Sequence changes in a nanobody modelled against a Streptomyces ATP-binding protein

The surface covered by the nanobody lay where a helix near the start of the target chain met a β-strand and its neighbouring loops. The helix presented acidic, polar and hydrophobic side chains, while the strand consisted mostly of small residues around a phenylalanine. The target was an ATP-binding protein from Streptomyces, or possibly one domain of it. All structures and binding effects described here were predicted by computation, and none is an experimental observation.

Target sequence: MTAGEARDTVRHLLDGHYAARGGPSGTEVADALLVTSELVTNANRHGGGLTAFSAHVVHGELMLQITDRSPLSPHVLEAERSTPGGFGWALASRLCRTLYVRPLPDGSGKTIVACLPL

Starting nanobody, 124 residues: QVQLVESGGGLVQAGGSLRLSCAASRRISTGYVVAWFRQAPGKEREFVAKISSSGSSTTYGDSVKGRFTISRDNAEYLVYLQMDSLKPEDTAVYYCAANLIYYVENPPENYEYWGQGTQVTVSS

Backbone model:
């Protein structure tokens, strides 16, 4: 799954959420799409490839779960690169109400859990 | 619980066509990734085709690429497998499988829900 496909999925989900609500009062949709793009891009570029993706609206928040093949945290992966233009973890941390890493039980990767206000 | 029901299997001559259908037992408000698998006697379950929740992305096993087409009707929660140019080696039980998220990889262990299977028999 590409970052573009994930953004389109989240856009469609949020369009449904706001259809009866008159739209967002601020930057909620733009922030959600940006965080989606950054997390999926990180999974594909630095996480060994995206292996699962889910998105849900729960209690007025968007909950994203992005699974990849690397058990290393996004911050550790970025710190080991020599190339500029790394992962937007700091950006995601600022925009998300909650952001954390859940290791897979078998050590084969991790799930990033992100919750954004709507 | 979501249940998947396959239909459209049967007996067909080599070179013929069949269309399989996979129906969900209820509406699905989450992601809905669907794949077809097949199992011939004495063989392991083989990946045939996968379609993304939106229908915008499809993946095929090498042995069926160019002959089989997966498609979906998201309004009705129906997924189809059009099988053309059938060969005797396509003879198998065909299974519909799903996960209720937007993306998973091809291996069968990534799918939570399975149909009962439908027999496809291709005679020479």
């Amino acid at each position: 799954m590409t970052a573009g496909e994930a953004r389109d999925t989240v856009r469609h989900l949020l369009d449904g959420h706001y259809a009866a609500r008159g739209g967002p009062s601020g930057t909620e949709v733009a922030d959600a799409l940006l965080v989606t793009s950054e997390l999926v891009t990180n999974a594909n570029r630095h996480g060994g490839g995206l292996t699962a993706f889910s998105a849900h609206v729960v209690h007025g928040e968007l909950m994203l779960q992005i699974t990849d093949r690397s058990p290393l945290s996004p911050h550790v992966l970025e710190a080991e690169r020599s190339t500029p233009g790394g992962f937007g973890w700091a950006l995601a941390s600022r925009l998300c109400r909650t952001l954390y890493v859940r290791p897979l039980p078998d050590g084969s990767g991790k799930t990033i859990v992100a919750c954004l206000p709507l | 619980q979501v249940q998947l029901v396959e239909s459209g299997g049967g007996l067909v001559q080599a070179g013929g066509s069949l269309r399989l259908s996979c129906a969900a037992s209820r509406r699905i408000s989450t992601g809905y990734v669907v794949a077809w698998f097949r199992q011939a006697p004495g063989k392991e379950r083989e990946f045939v085709a996968k379609i993304s929740s939106s229908g915008s992305s499809t993946t095929y096993g090498d042995s069926v690429k160019g002959r089989f087409t997966i498609s979906r009707d998201n309004a009705e929660y129906l997924v189809y497998l059009q099988m053309d140019s059938l060969k005797p080696e396509d003879t198998a039980v065909y299974y519909c499988a799903a996960n209720l998220i937007y993306y998973v990889e091809n291996p069968p262990e990534n799918y939570e829900y399975w149909g009962q299977g439908t027999q496809v028999t291709v005679s020479s």

Residues were numbered sequentially along each chain, not by an antibody scheme. A script chose the mutations, and each variant was built on and compared with the template, the best design up to that point. The starting nanobody had no reliably predicted position on the target.

The first variant had lysine in place of Leu100, in the nanobody's CDR3, where no contacts could yet be assigned. It came out ahead in the prediction and became the template. The nanobody now had a defined placement, although Lys100 only grazed the target's Ser54. Exchanging a hydrophobic side chain for a charged one may have suited a largely exposed position, but so slight a contact did not explain the gain.

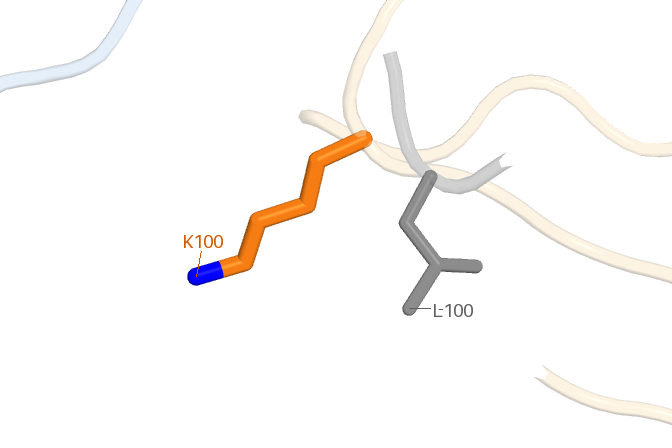
Lysine in place of Leu100, with the old side chain gray and the new one orange; target residues are blue in the close-ups, but none is near enough to be drawn here. These views use one predicted model apiece and draw its polar contacts as dashes; some don't hold up in repeat predictions, and the text doesn't count them.

The next variant combined asparagine in place of Ser53 and proline in place of Ser56, both in CDR2, with asparagine in place of Lys100. Ser53 had lightly touched the target's Thr9 and His12, Ser56 had rested against its Asp8 and formed a hydrogen bond to it, and Lys100 had grazed its Ser54. The prediction put this combination far behind, with no dependable placement. Proline has neither a hydroxyl nor a backbone NH to offer a carboxylate, so loss of the bond to Asp8 was a plausible cause, though the other mutations could have contributed.

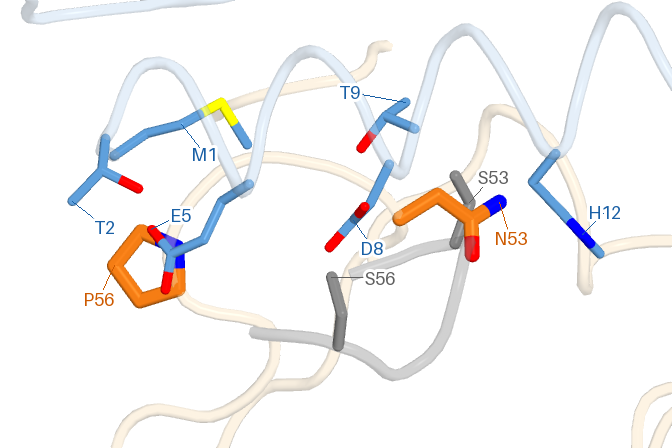
Proline in place of Ser56 and asparagine in place of Ser53, laid onto the earlier design's pose, with target residues including Asp8, Thr9 and His12.

Arginine was then tried in place of Ser57, a CDR2 residue that lay against the target's Glu5 and was hydrogen-bonded to it. This variant came out far behind in the prediction, and the complex could no longer be modelled with confidence. Although arginine can pair with glutamate, its long side chain probably could not reproduce an interaction made at the short reach of serine.

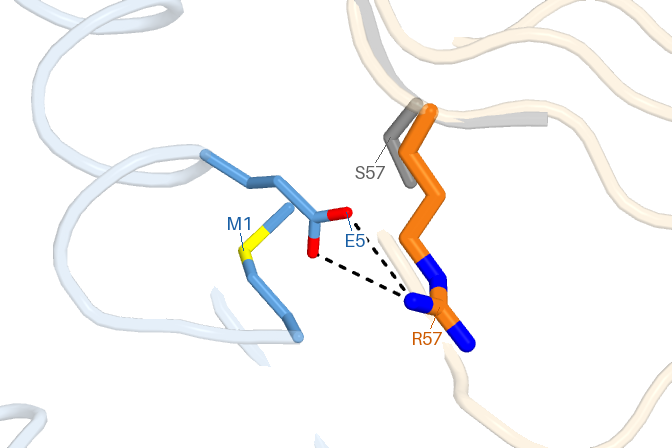
Arginine in place of Ser57, with the target's Met1 and Glu5.

In CDR3, threonine was introduced in place of Ile101, which had made only glancing contact with Ala52, Phe53 and Ser54 of the target strand. The prediction left it far behind the template, without a reliable binding position. Threonine keeps the branched shape of isoleucine but is smaller and more polar. The light original contacts gave little explanation for so large an effect.

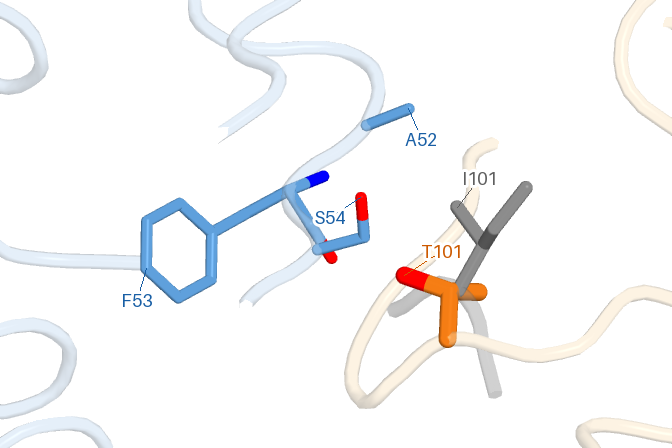
Threonine in place of Ile101, with the target's Ala52, Phe53 and Ser54.

Another variant carried leucine in place of Ser57, the nanobody's hydrogen-bonding partner for the target's Glu5. It came out behind in the prediction. Leu57 still lay against Glu5 but could not form the bond, and new contact between the nanobody's Tyr102 and the target's Leu50 did not make up the difference. A nonpolar side chain was probably a poor neighbour for the carboxylate.

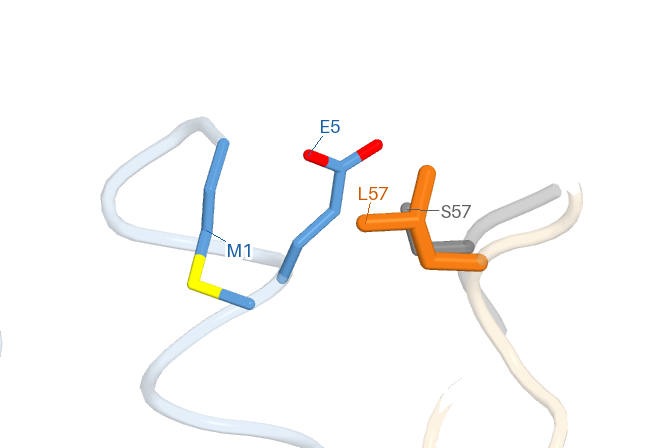
Leucine in place of Ser57, with the target's Met1 and Glu5.

The following mutation put arginine in place of Tyr102. This CDR3 tyrosine had pressed against the target's Met1 and Phe53, and its backbone had formed a hydrogen bond with that of Phe53. The variant finished far behind in the prediction, and no trustworthy arrangement of the complex remained. A flexible, charged side chain was presumably a poor substitute for an aromatic ring among these hydrophobic residues.

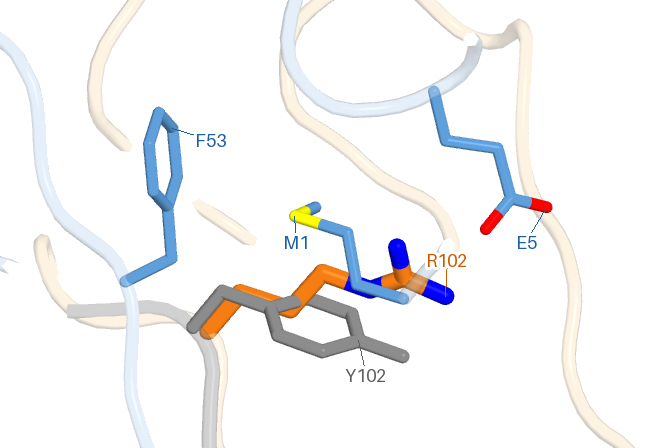
Arginine in place of Tyr102, laid onto the earlier design's pose, with the target's Met1, Glu5 and Phe53.

Further along CDR3, serine was tested in place of Pro107, which had no persistent contact with the target. The two designs came out about level in the prediction, and the template was retained. Ser107 also stayed clear of the target, suggesting that the interface depended little on this side chain or on the rigidity of proline here.

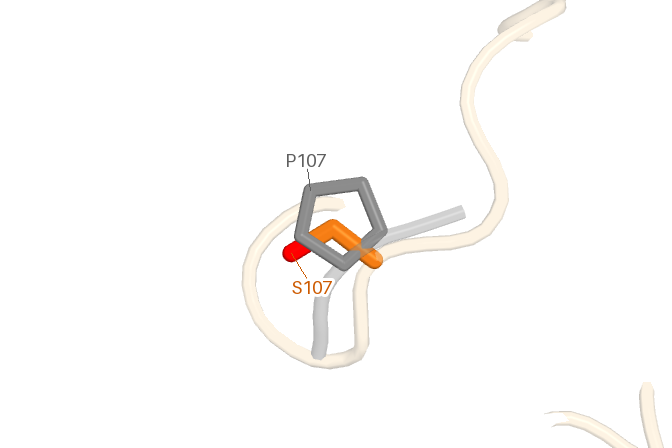
Serine in place of Pro107, with no target residue near enough to be drawn.

One variant brought together serine in place of Thr30 in CDR1, aspartate in place of Asn99 in CDR3, and threonine in place of Ile101. Thr30 had brushed the target's His12, Asn99 had made no lasting contact, and Ile101 had skimmed the target strand from Ala52 to Ser54. This set came out ahead in the prediction, and all three mutations passed into the template. Ser30 lightly touched His12 and Leu13, Asp99 remained out of contact, and Thr101 settled against the target's Ser54. Because threonine alone had fared so poorly, its effect evidently depended on one or both companions. Asp99 might have altered the shape of the loop, but no mutation could be credited individually.

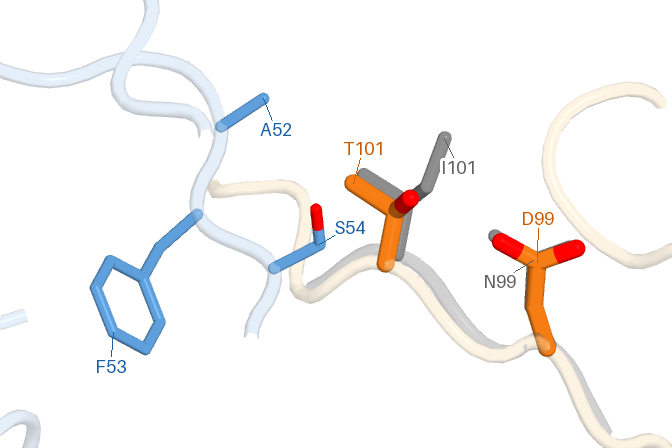
Threonine in place of Ile101 and aspartate in place of Asn99, with the target's Ala52, Phe53 and Ser54.

Arginine was next examined in place of Tyr103, a CDR3 residue that rested on the target's Ala52. The prediction placed it roughly even with the template, which was kept. Arg103 only brushed Thr51 and Ala52, and the nanobody's Val104 lost its contact with the target's Leu50. Neither that contact nor the ring at position 103 therefore seemed essential.

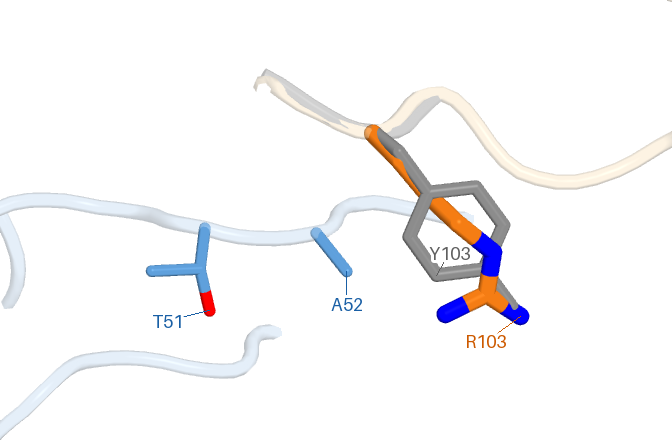
Arginine in place of Tyr103, with the target's Thr51 and Ala52.

A further variant joined threonine in place of the nanobody's Ser54, in CDR2, with histidine in place of Tyr102 and arginine in place of Tyr103. The serine had lain against the target's Asp8 and His12, Tyr102 against Met1 and Phe53 with its backbone bond to the latter, and Tyr103 against Ala52. The variant came out far behind in the prediction and had no credible placement. Since Arg103 alone had been tolerated, suspicion fell on the smaller, more polar ring at position 102 or the added methyl group beside the helix, although the two could not be separated.

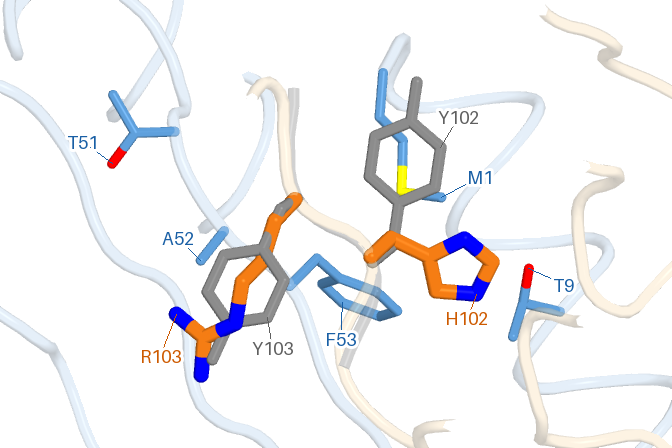
Histidine in place of Tyr102 and arginine in place of Tyr103, with the target's Met1, Thr9, Thr51, Ala52 and Phe53.

Serine in place of Tyr102 removed the ring that had lain against the target's Met1 and Phe53. In the prediction this variant fell far behind. The backbone hydrogen bond to Phe53 survived, but the side-chain packing disappeared. Elsewhere, the nanobody's Thr101 gained contact with the target's Ala52, and its Ser56 no longer packed against Asp8. The backbone bond was apparently insufficient without a large side chain to cover the hydrophobic patch.

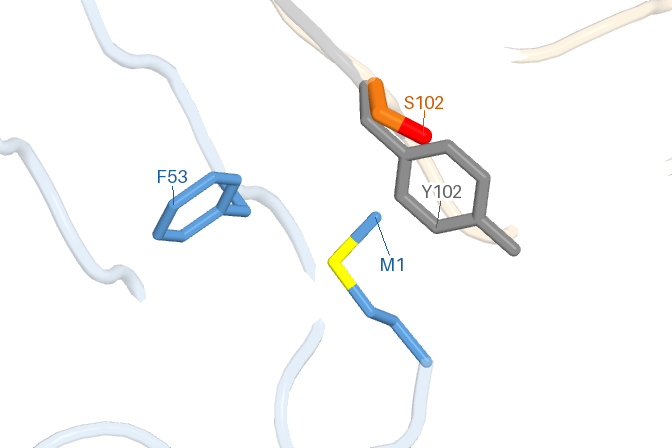
Serine in place of Tyr102, with the target's Met1 and Phe53.

The next combination had leucine in place of Ser29 in CDR1, asparagine in place of Ser57, and phenylalanine in place of Tyr102. Ser29 had grazed the target's His12, Ser57 had been bonded to Glu5, and Tyr102 had engaged Met1 and Phe53. It came out behind in the prediction. Leu29 made no lasting contact, whereas Asn57 preserved both the packing and the hydrogen bond at Glu5. Phe102 kept the Met1 contact and the backbone bond but no longer packed against Phe53. Either lost contact might have mattered, and the cost could not be assigned to one mutation.

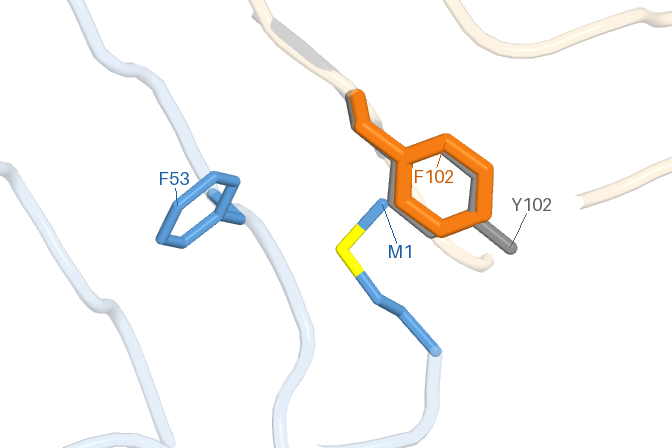
Phenylalanine in place of Tyr102, with the target's Met1 and Phe53.

Tyrosine in place of Ser29 was then paired with arginine in place of Ser52, in CDR2. These serines had only lightly touched the target's His12 and Thr9, respectively. The pair ended far behind in the prediction. Tyr29 found no steady partner, while Arg52 lay against Met1 and Glu5 and formed hydrogen bonds to Thr9 and the Glu5 backbone. However, the nanobody's Ser56 lost its bond and packing with Asp8, and its framework residue Asn74 lost a hydrogen bond to His12. The bulky arginine may have displaced the nanobody along the helix, gaining contacts at the expense of more useful ones, though an effect of Tyr29 could not be excluded.

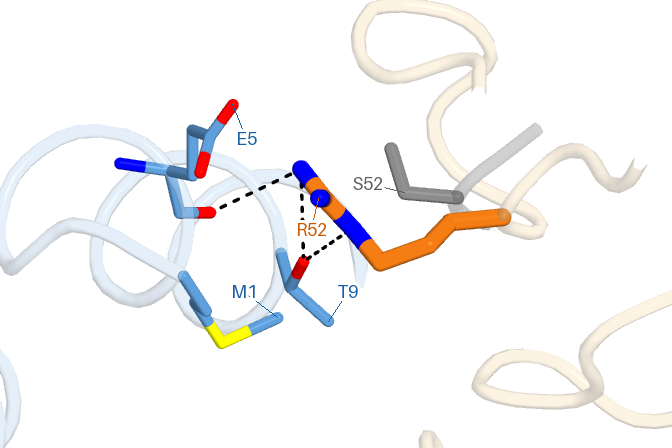
Arginine in place of Ser52, with the target's Met1, Glu5 and Thr9.

Another pair consisted of glutamine in place of Ser30 and tryptophan in place of Tyr102. Ser30 had brushed the target's His12 and Leu13, and Tyr102 had covered Met1 and Phe53. The prediction put this variant ahead, and both mutations were carried forward. Gln30 only grazed Leu13. Trp102 retained the backbone bond to Phe53 and now packed against Met1 and Leu50, while the nanobody's Val104 gave up its own contact with Leu50. The broader indole ring plausibly bridged these hydrophobic residues better, but its contribution was not separated from that of Gln30.

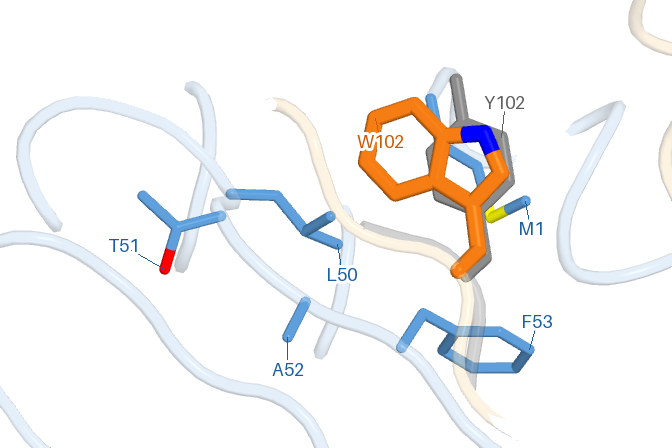
Tryptophan in place of Tyr102, with the target's Met1, Leu50, Thr51, Ala52 and Phe53.

Glutamine in place of Thr101 was tested together with tryptophan in place of Tyr103. The original residues had rested on the target's Ser54 and Ala52, respectively. This variant came out far behind in the prediction. Both new side chains kept the same partners, so the contacts did not account for the decline. Two larger residues may have been difficult to accommodate along the strand.

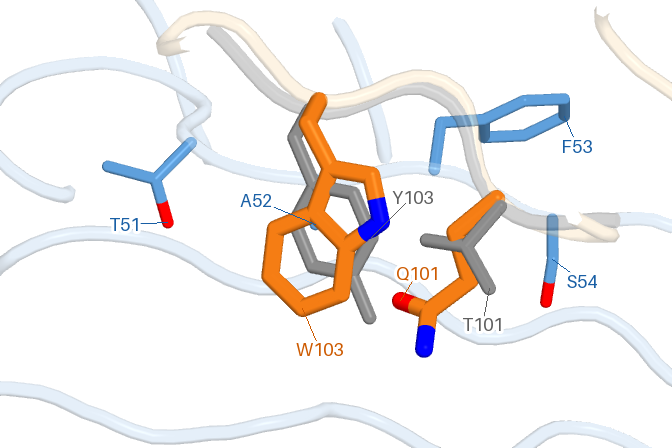
Glutamine in place of Thr101 and tryptophan in place of Tyr103, with the target strand from Thr51 to Ser54.

Glutamine in place of Thr101 was also combined with isoleucine in place of Trp102. Thr101 had lain against the target's Ser54, and Trp102 against Met1 and Leu50, with its backbone bonded to Phe53. The prediction placed the combination far behind and gave no reliable complex. Isoleucine is hydrophobic but lacks the broad face of an aromatic ring, which may have mattered here. Gln101 had now appeared in two poor variants, however, and could also have been responsible.

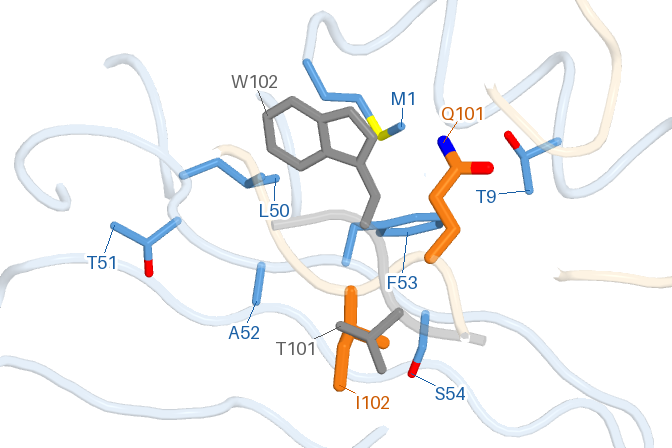
Isoleucine in place of Trp102 and glutamine in place of Thr101, laid onto the earlier design's pose, with target residues including Met1, Leu50, Phe53 and Ser54.

In CDR1, phenylalanine was introduced in place of Gly31, which had made no sustained contact with the target. The variant came out ahead in the prediction and became the template. Phe31 lay against the target's His12 and Leu13, and the backbone of the neighbouring Gln30 gained a hydrogen bond to His12, while the nanobody's Ser54 lost its packing on that histidine. The ring probably covered a part of the helix that glycine had left unused.

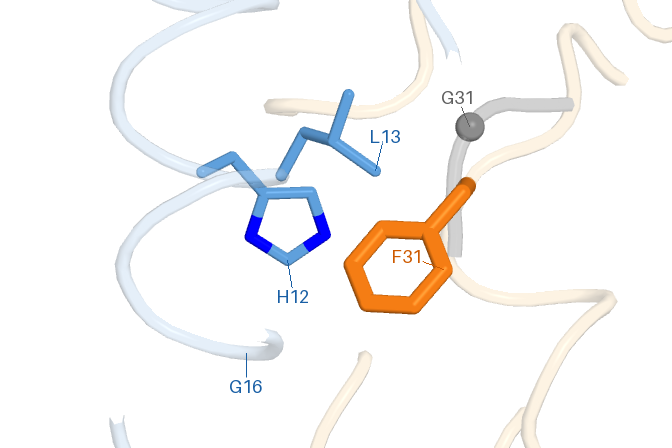
Phenylalanine in place of Gly31, with the target's His12, Leu13 and Gly16.

This design was the best overall, far ahead of the starting nanobody in the prediction and with a confidently modelled interface. It differed from the start by Gln30, Phe31, Asp99, Lys100, Thr101 and Trp102.

Final sequence: QVQLVESGGGLVQAGGSLRLSCAASRRISQFYVVAWFRQAPGKEREFVAKISSSGSSTTYGDSVKGRFTISRDNAEYLVYLQMDSLKPEDTAVYYCAADKTWYVENPPENYEYWGQGTQVTVSS

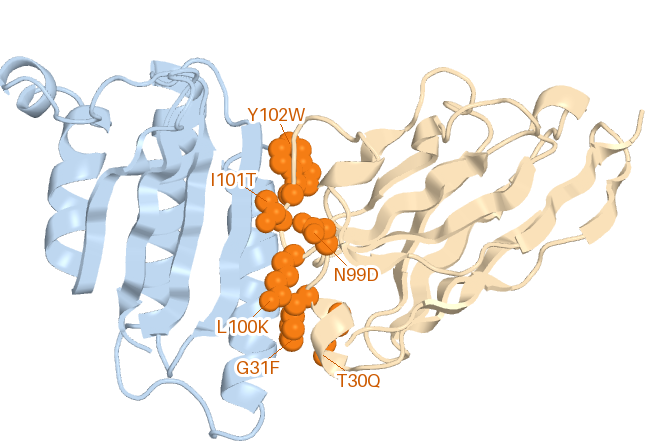
The whole final complex, with the target pale blue, the nanobody pale orange and the side chains that differ from the start as orange spheres.

Along the target helix, the predictions favored small hydrogen-bonding side chains opposite the acidic residues, with the nanobody's Ser57 at Glu5 and its Ser54 and Ser56 at Asp8. Further along, they favored an aromatic ring at nanobody position 31 over His12 and Leu13, with Asn74 and the Gln30 backbone bonded to His12. At the target strand, the preferred design paired the backbones of nanobody residues 102 and 104 with Phe53 and Thr51. It placed a large aromatic side chain at position 102, with tryptophan spanning the target's Met1 and Leu50, and a compact one at position 101, where threonine was favored only alongside other changes. Lysine was preferred to leucine at position 100 despite little contact, while position 103 tolerated arginine and position 107 serine. The predictions argued against a small or charged residue at position 102 and against leucine or arginine at position 57. With less certainty, they also disfavored glutamine at position 101 and CDR2 changes that sacrificed the existing hydrogen bonds to the helix.